# A helical minibinder against a Streptomyces WXG100 protein

The target, a WXG100 family type VII secretion target from Streptomyces violaceorubidus: MAGDLRAADSQATRNGITALEAAKQGITRSRQDVEATKANLATGYQGSDGHAFTQLVAQWEGQCDIILKSLEEMIDALNTNDQEVNKNQQQANDAIRNASQKTGAAFSALMGA

The starting 65-residue binder: MKKLKKLVKKFVDDVDDFEKLYKEAEDFYKKYFPDDDDAKKLLKIMEKILKILKTIKKLLKSLVS

The predicted pose of the binder on its target:
Amino acid sequence: MAGDLRAADSQATRNGITALEAAKQGITRSRQDVEATKANLATGYQGSDGHAFTQLVAQWEGQCDIILKSLEEMIDALNTNDQEVNKNQQQANDAIRNASQKTGAAFSALMGA
Amino acid sequence: MKKLKKLVKKFVDDVDDFEKLYKEAEDFYKKYFPDDDDAKKLLKIMEKILKILKTIKKLLKSLVS
């Protein structure tokens, strides 16, 4: 029961890291495409409506950068937790093994004695 | 795990702000540039990113629940 829950948490954490890294890479690439496309629009649209639109896209790009940093921080936090979960899982498995041996020994002593 | 829960809460708020900016850009596009290929391309990229972020938001909420 405890081993199954901790194994699932570790797998979910690794899956989460993989998804966040893929999203970070995809968003970074798409953000570069947005900047290039925005530059094309700015060249073609010189009126106040074009300026307002490119400023709105620039605000969106800033929000992208905030999100990219947030993804980086969460990836770092998940990697730290994954290392601690693996260490704790090994310690829990050792404790379960020791408890099983202790329980088996106590039962054998009662039956043998 | 408190640090990760705090980061996820901030991320959820950041995605909500991102979605508001996308919807503002979409409305502006429909009103002023509905046939512009570059503006349409921008909105498609923004929508793709928003879909990815909504998926990540759901995953992170489940992970820290």

The site runs along the target's helices, from A12 to L41 and from D49 to L78, with Y45 in the loop between. Much of it is hydrophobic, including L20, I27, F53, W60, I67, M74 and L78. The binder lays two helices along it, with both chain ends near target L78 and its loop near target Y45. All structures and effects on binding here are computed, not measured.

## Round 1: Y32H+M46Q

Y32H+M46Q, placed in the starting design, is predicted to favor binding. Binder residue 32, late in helix 1, still touches target D49, and histidine offers a potential hydrogen-bond partner for that carboxylate. In helix 2, Q46 keeps target W60 but loses V57. Neither substitution can take sole credit, and both enter the incumbent, the best design so far.

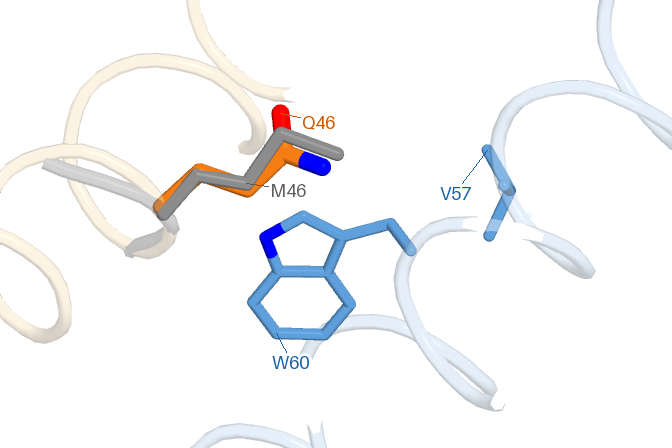
M46Q beside target V57 and W60, with the old side chain gray, the new one orange and target residues blue. Here and below, any dashes link polar atoms that lie close in one sampled model; the discussion ignores those that don't recur across predictions.

## Round 2: L7I+D36L+L42Y

In the L7I+D36L+L42Y variant, predicted recognition is far poorer than in the incumbent. Binder I7 keeps target E73 and M74, but L36 cannot make the aspartate's hydrogen bond to target Y45, and Y42 loses target F53. The tyrosine may be too bulky here, though the three effects are entangled.

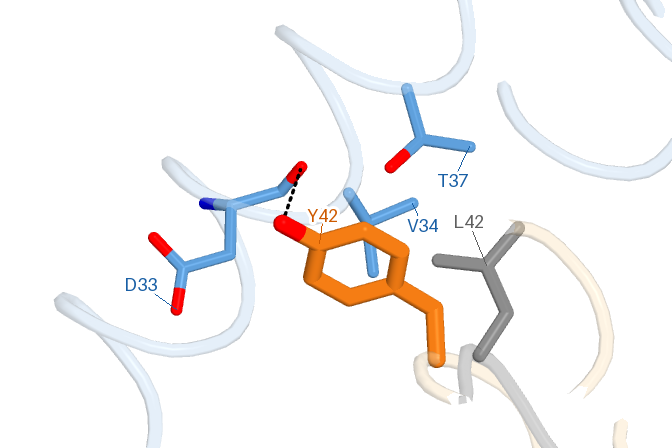
L42Y near target D33, V34 and T37, with the old binder laid onto the new pose.

## Round 3: F28P+L53M+L60F

Under F28P+L53M+L60F, the modelled interface becomes weaker. Binder M53 and F60 reach further, adding target I27 and L78 respectively. Proline, however, gives up everything binder F28 did against target A52, F53 and L56. Losing that ring is a plausible cause.

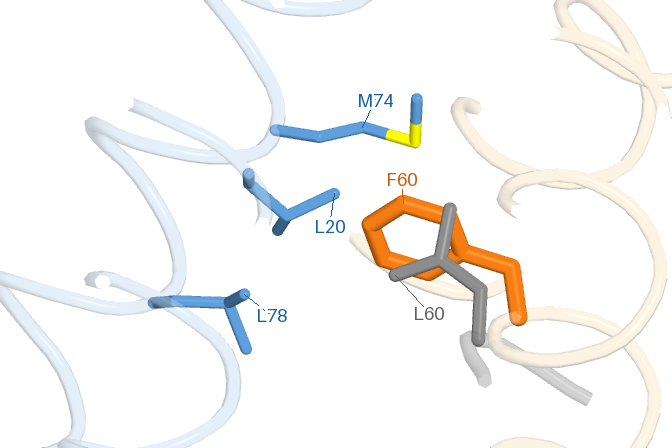
L60F with target L20, M74 and L78.

## Round 4: L7Y

Once L7Y is in the sequence, predicted affinity is lower. The tyrosine keeps target E73 and M74 and adds A77, while neighboring binder L4 loses target M74. The larger ring may disturb packing at this end of helix 1.

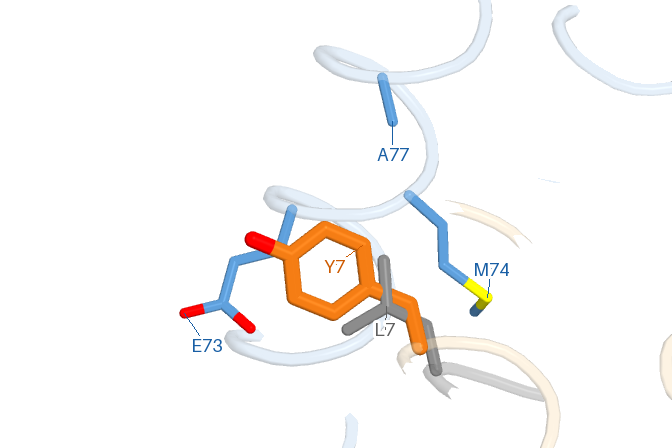
L7Y with target E73, M74 and A77.

## Round 5: L60V

L60V appears favorable to binding in the prediction. Valine, late in helix 2, meets target L20 and M74 just as leucine did. Elsewhere, binder F11 gains target S70 and binder L53 gains target I27, suggesting that a smaller side chain lets the helices settle better. L60V joins the incumbent.

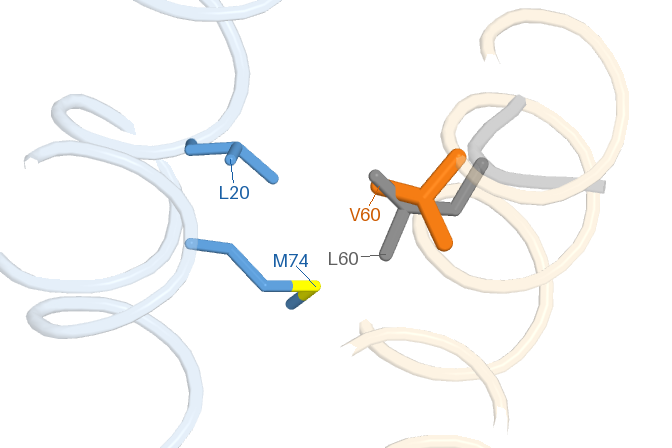
L60V against target L20 and M74.

## Round 6: L21I+F33L+Q46M

With L21I+F33L+Q46M, computed recognition roughly equals the incumbent's. Binder I21 adds target W60, and M46 recovers target V57. In the loop, L33 trades target L41 and Y45 for D49 while keeping F53. The exchanges bring no net benefit, so none is kept.

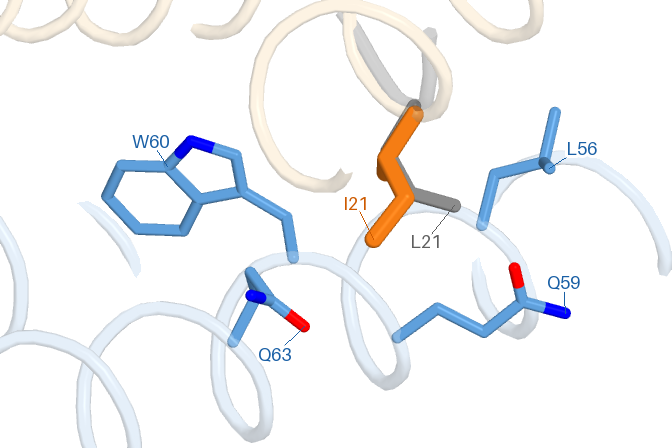
L21I with target L56, Q59, W60 and Q63.

## Round 7: K10Q+L21Y+E24N

Under K10Q+L21Y+E24N, the interface is expected to be much weaker. Binder Q10 loses the lysine's hydrogen bond to target S70, and N24 lets go of an already marginal contact. Y21 meets the same target Q59 and Q63 as leucine, but binder F18 and A25 lose target C64 and L56. Crowding by the ring is possible, but unproven.

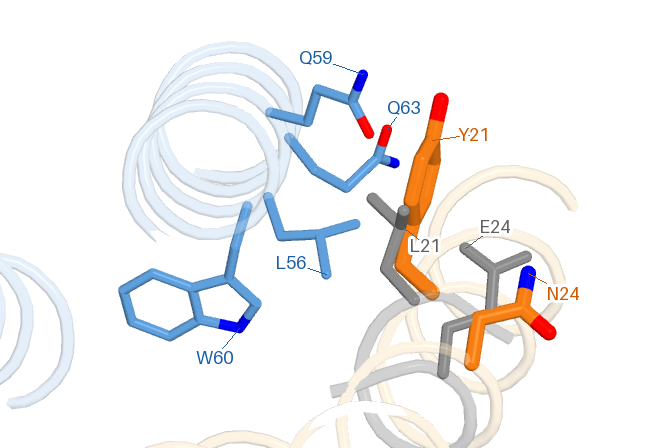
L21Y and E24N near target L56, Q59, W60 and Q63.

## Round 8: V8S

With V8S in place, predicted affinity falls. Both side chains only graze target M74, so direct contact explains little. Nearby, binder K10 loses its bond to target S70, and F11 loses target I67 and S70. Valine may help position this stretch of helix 1.

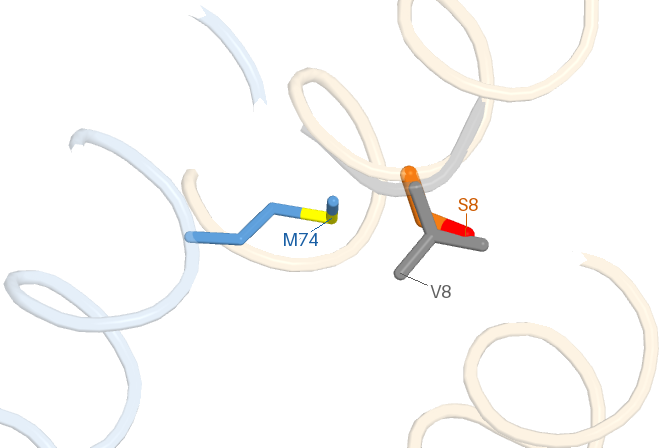
V8S near target M74.

## Round 9: F11S

F11S is predicted to be strongly unfavorable to binding. The binder's phenylalanine spans target I67, S70, L71 and M74, whereas serine merely brushes S70 and M74. A small hydroxyl side chain cannot cover this largely nonpolar patch, which points to F11 as an anchor.

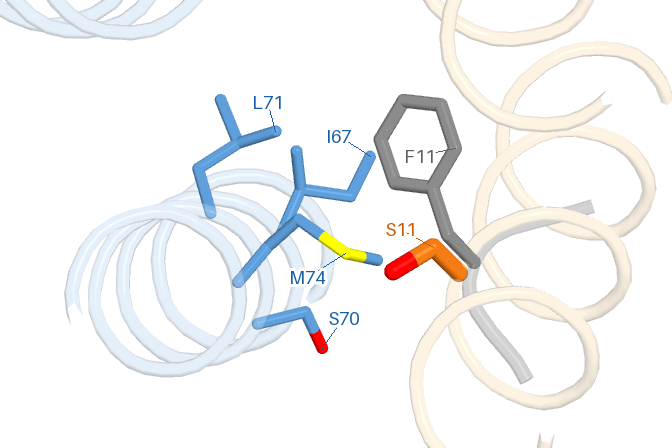
F11S with target I67, S70, L71 and M74.

## Round 10: L4F+L42I+L63F

In the L4F+L42I+L63F variant, modelled recognition is about level with the incumbent. Binder F4 retains target M74 and L78, and I42 keeps the leucine's partners while adding target K38. Binder F63 holds target L78 and exchanges A12 for L5, T13 and G16. Both chain ends seem to accept larger hydrophobes, but nothing carries forward.

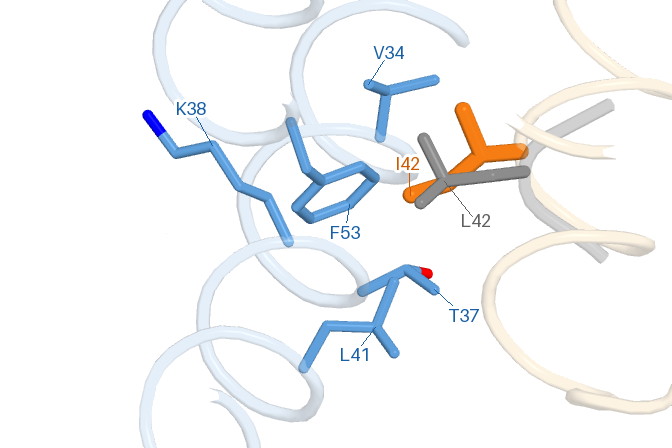
L42I with target V34, T37, K38, L41 and F53.

## Round 11: D38H+L63V

Under D38H+L63V, the predicted interface weakens sharply. Early in helix 2, binder H38 keeps target L41 but loses T37. At the far end, V63 no longer reaches target A12 or L78. Since phenylalanine was tolerated there, valine may simply be too short, although H38 could contribute.

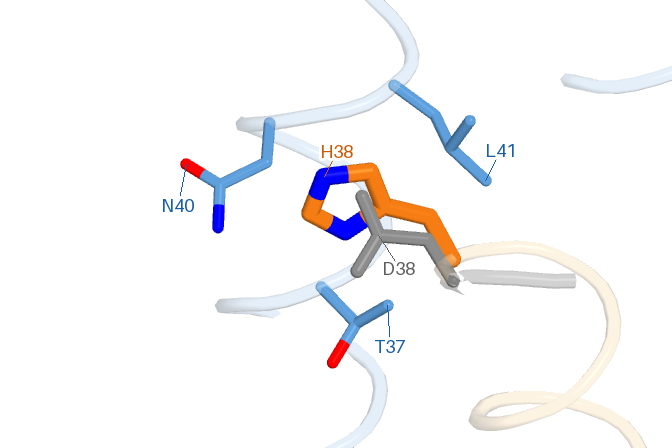
D38H near target T37, N40 and L41.

## Round 12: L4Q

Once L4Q is introduced, computed affinity is far lower. Leucine rests on target M74 and L78, while glutamine only skims A77, L78 and N81. Binder L63 loses target L78 too. Together with the tolerated F4, this suggests a hydrophobic cluster joining both binder ends to the target.

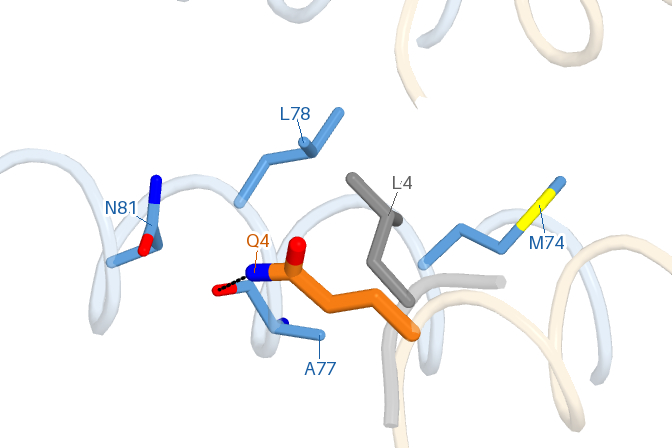
L4Q with target M74, A77, L78 and N81.

## Round 13: L42R+L53F

L42R+L53F seems unfavorable to binding in the model. Binder R42 hydrogen-bonds to target T37 and the backbone of V34, but loses target F53. The new ring at binder position 53 adds target C64, while helix 1 loses target S70 and I66 contacts. Burying a charge or accommodating the ring could each outweigh the new bonds.

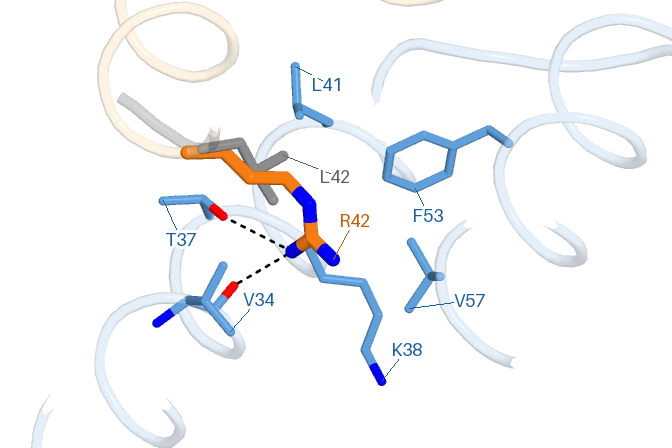
L42R with target V34, T37, K38, L41, F53 and V57.

## Round 14: F18Y+D36Y+L42V

For F18Y+D36Y+L42V, predicted recognition is essentially unchanged. Binder Y18 hydrogen-bonds to target W60 and exchanges C64 for I67. Y36 replaces the bond to target Y45 with packing on L41 and Y45, and V42 loses target F53. Neither that bond nor that F53 contact therefore looks indispensable. The incumbent stays.

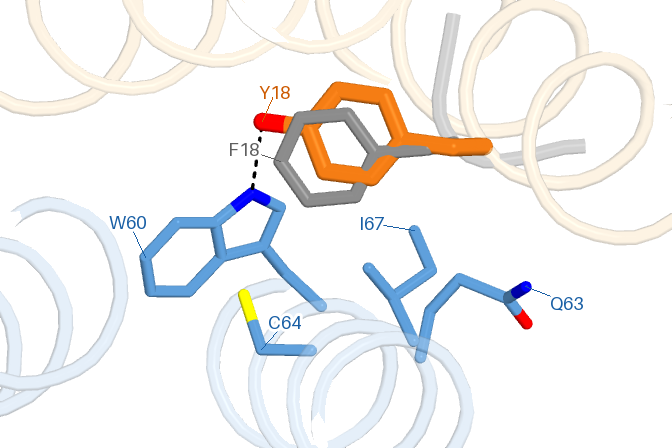
F18Y with target W60, Q63, C64 and I67.

## Round 15: L7K+L21I+I49V

Under L7K+L21I+I49V, the interface is predicted to become stronger. Binder K7 gives up target M74 but forms a salt bridge with E73, pairing an acid that leucine could only lie against. I21 adds target W60, and the smaller V49 keeps target I27 and W60 while releasing S30. The salt bridge is an attractive explanation, but it is not isolated. All three join the incumbent.

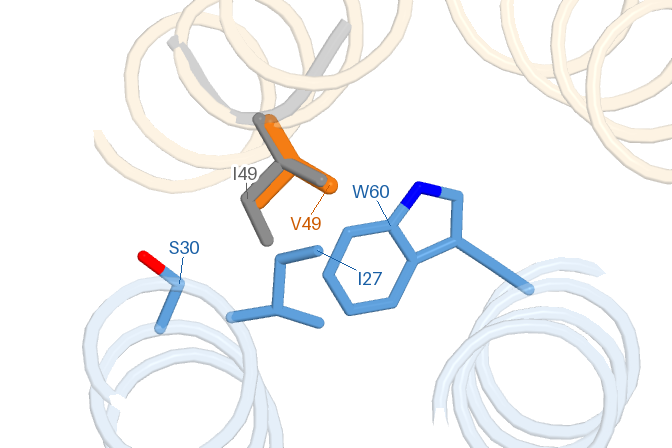
I49V with target I27, S30 and W60.

## Round 16: K10R+E24A

With K10R+E24A, expected affinity stays about the same, and neither is kept. Binder K10 now only grazes the target, and arginine does likewise at S70. A24 remains marginal at target L56. Both positions look peripheral.

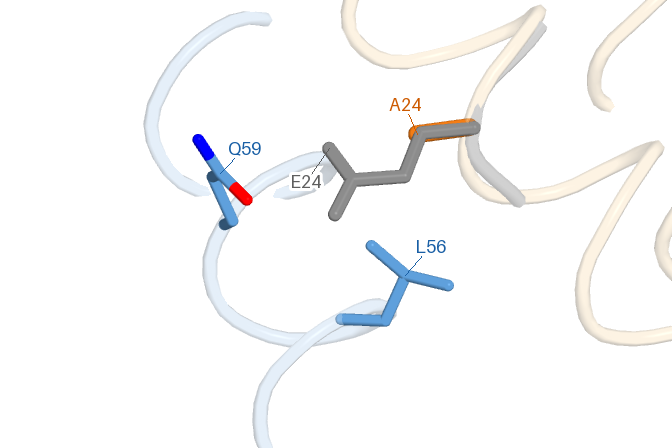
E24A near target L56 and Q59.

## Round 17: Y29R+D38N+I45A

Y29R+D38N+I45A looks inconsequential for predicted binding, so the incumbent stands. Binder R29 still lies on target F53, while N38 loosens from target L41 and A45 largely withdraws from target S30, D33 and V34. New contacts from binder A39 and L43 to target F53, and from binder L42 to target V57, may compensate.

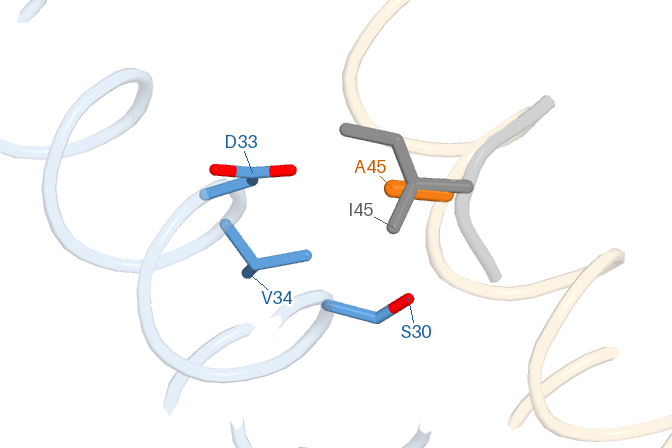
I45A with target S30, D33 and V34.

## Round 18: L63M

In the L63M variant, computed recognition matches the incumbent closely, and leucine stays. Methionine swaps target A12 for G16 but holds L78. Leucine, phenylalanine and methionine all reach target L78 whereas valine does not, supporting the idea that length matters here.

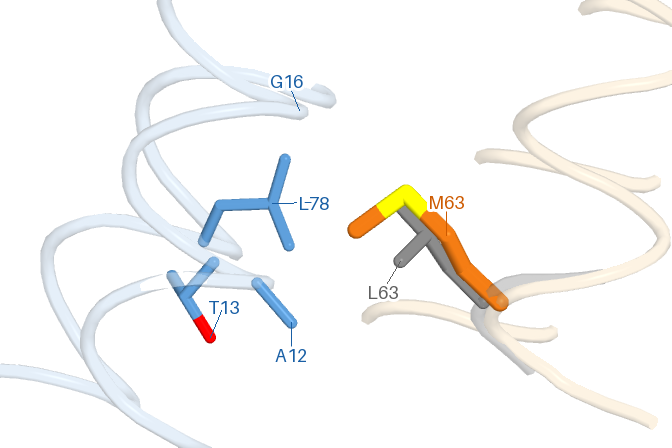
L63M with target A12, T13, G16 and L78.

## Round 19: K10P+F33A

Under K10P+F33A, the modelled interface is neither clearly stronger nor weaker. Binder P10 makes no lasting contact, A33 still touches target Y45 and F53, and both A33 and H32 are out of touch with target D49. Proline usually strains a helix, and the contacts do not explain its tolerance here. Neither substitution is kept.

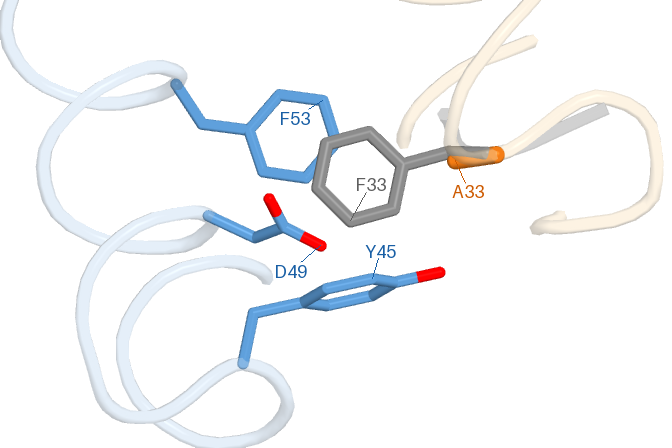
F33A with target Y45, D49 and F53.

## The resulting design and what the target favors

The best design is the incumbent from round 15, carrying L7K+L21I+Y32H+M46Q+I49V+L60V. It is predicted to bind far better than the start, with a confidently modelled interface.

Its sequence: MKKLKKKVKKFVDDVDDFEKIYKEAEDFYKKHFPDDDDAKKLLKIQEKVLKILKTIKKLVKSLVS

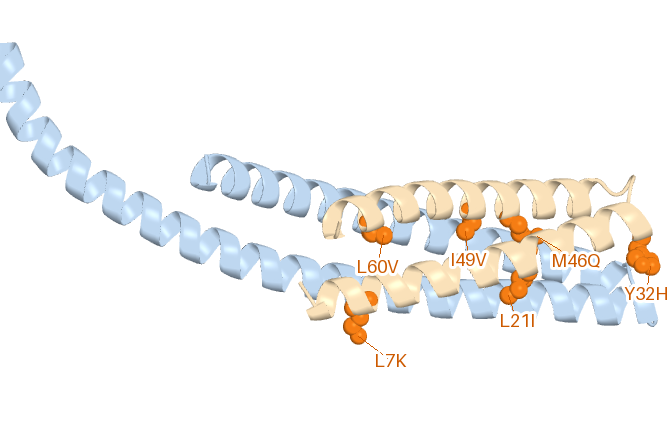
The final complex, with the target pale blue, the binder pale orange and side chains that differ from the start as orange spheres.

The predictions most clearly favor hydrophobic coverage around target I67, L71, M74 and L78. That means a large nonpolar residue at binder position 11, leucine or phenylalanine at 4, and probably a long hydrophobe at 63. Binder position 60, facing target L20 and M74, does better with valine than leucine.

Further along, the favored design surrounds target W60 with binder F18, I21, Q46 and V49, and sets binder F28 against target F53 and L56. Binder position 42 accepts leucine, isoleucine or valine. At the edges, binder K7 and H32 pair with target E73 and D49, though both arrived with other substitutions and the H32 bond appears dispensable. Binder positions 10, 24, 29, 33 and 45 look comparatively forgiving.

The predictions argue against serine at binder positions 8 or 11, glutamine at 4 and tyrosine at 7. With less certainty, because they were tested only in combinations, they also disfavor proline at 28, tyrosine at 21, tyrosine or arginine at 42, and valine at 63. Extra bulk or an added hydrogen bond does not reliably improve predicted binding to this surface.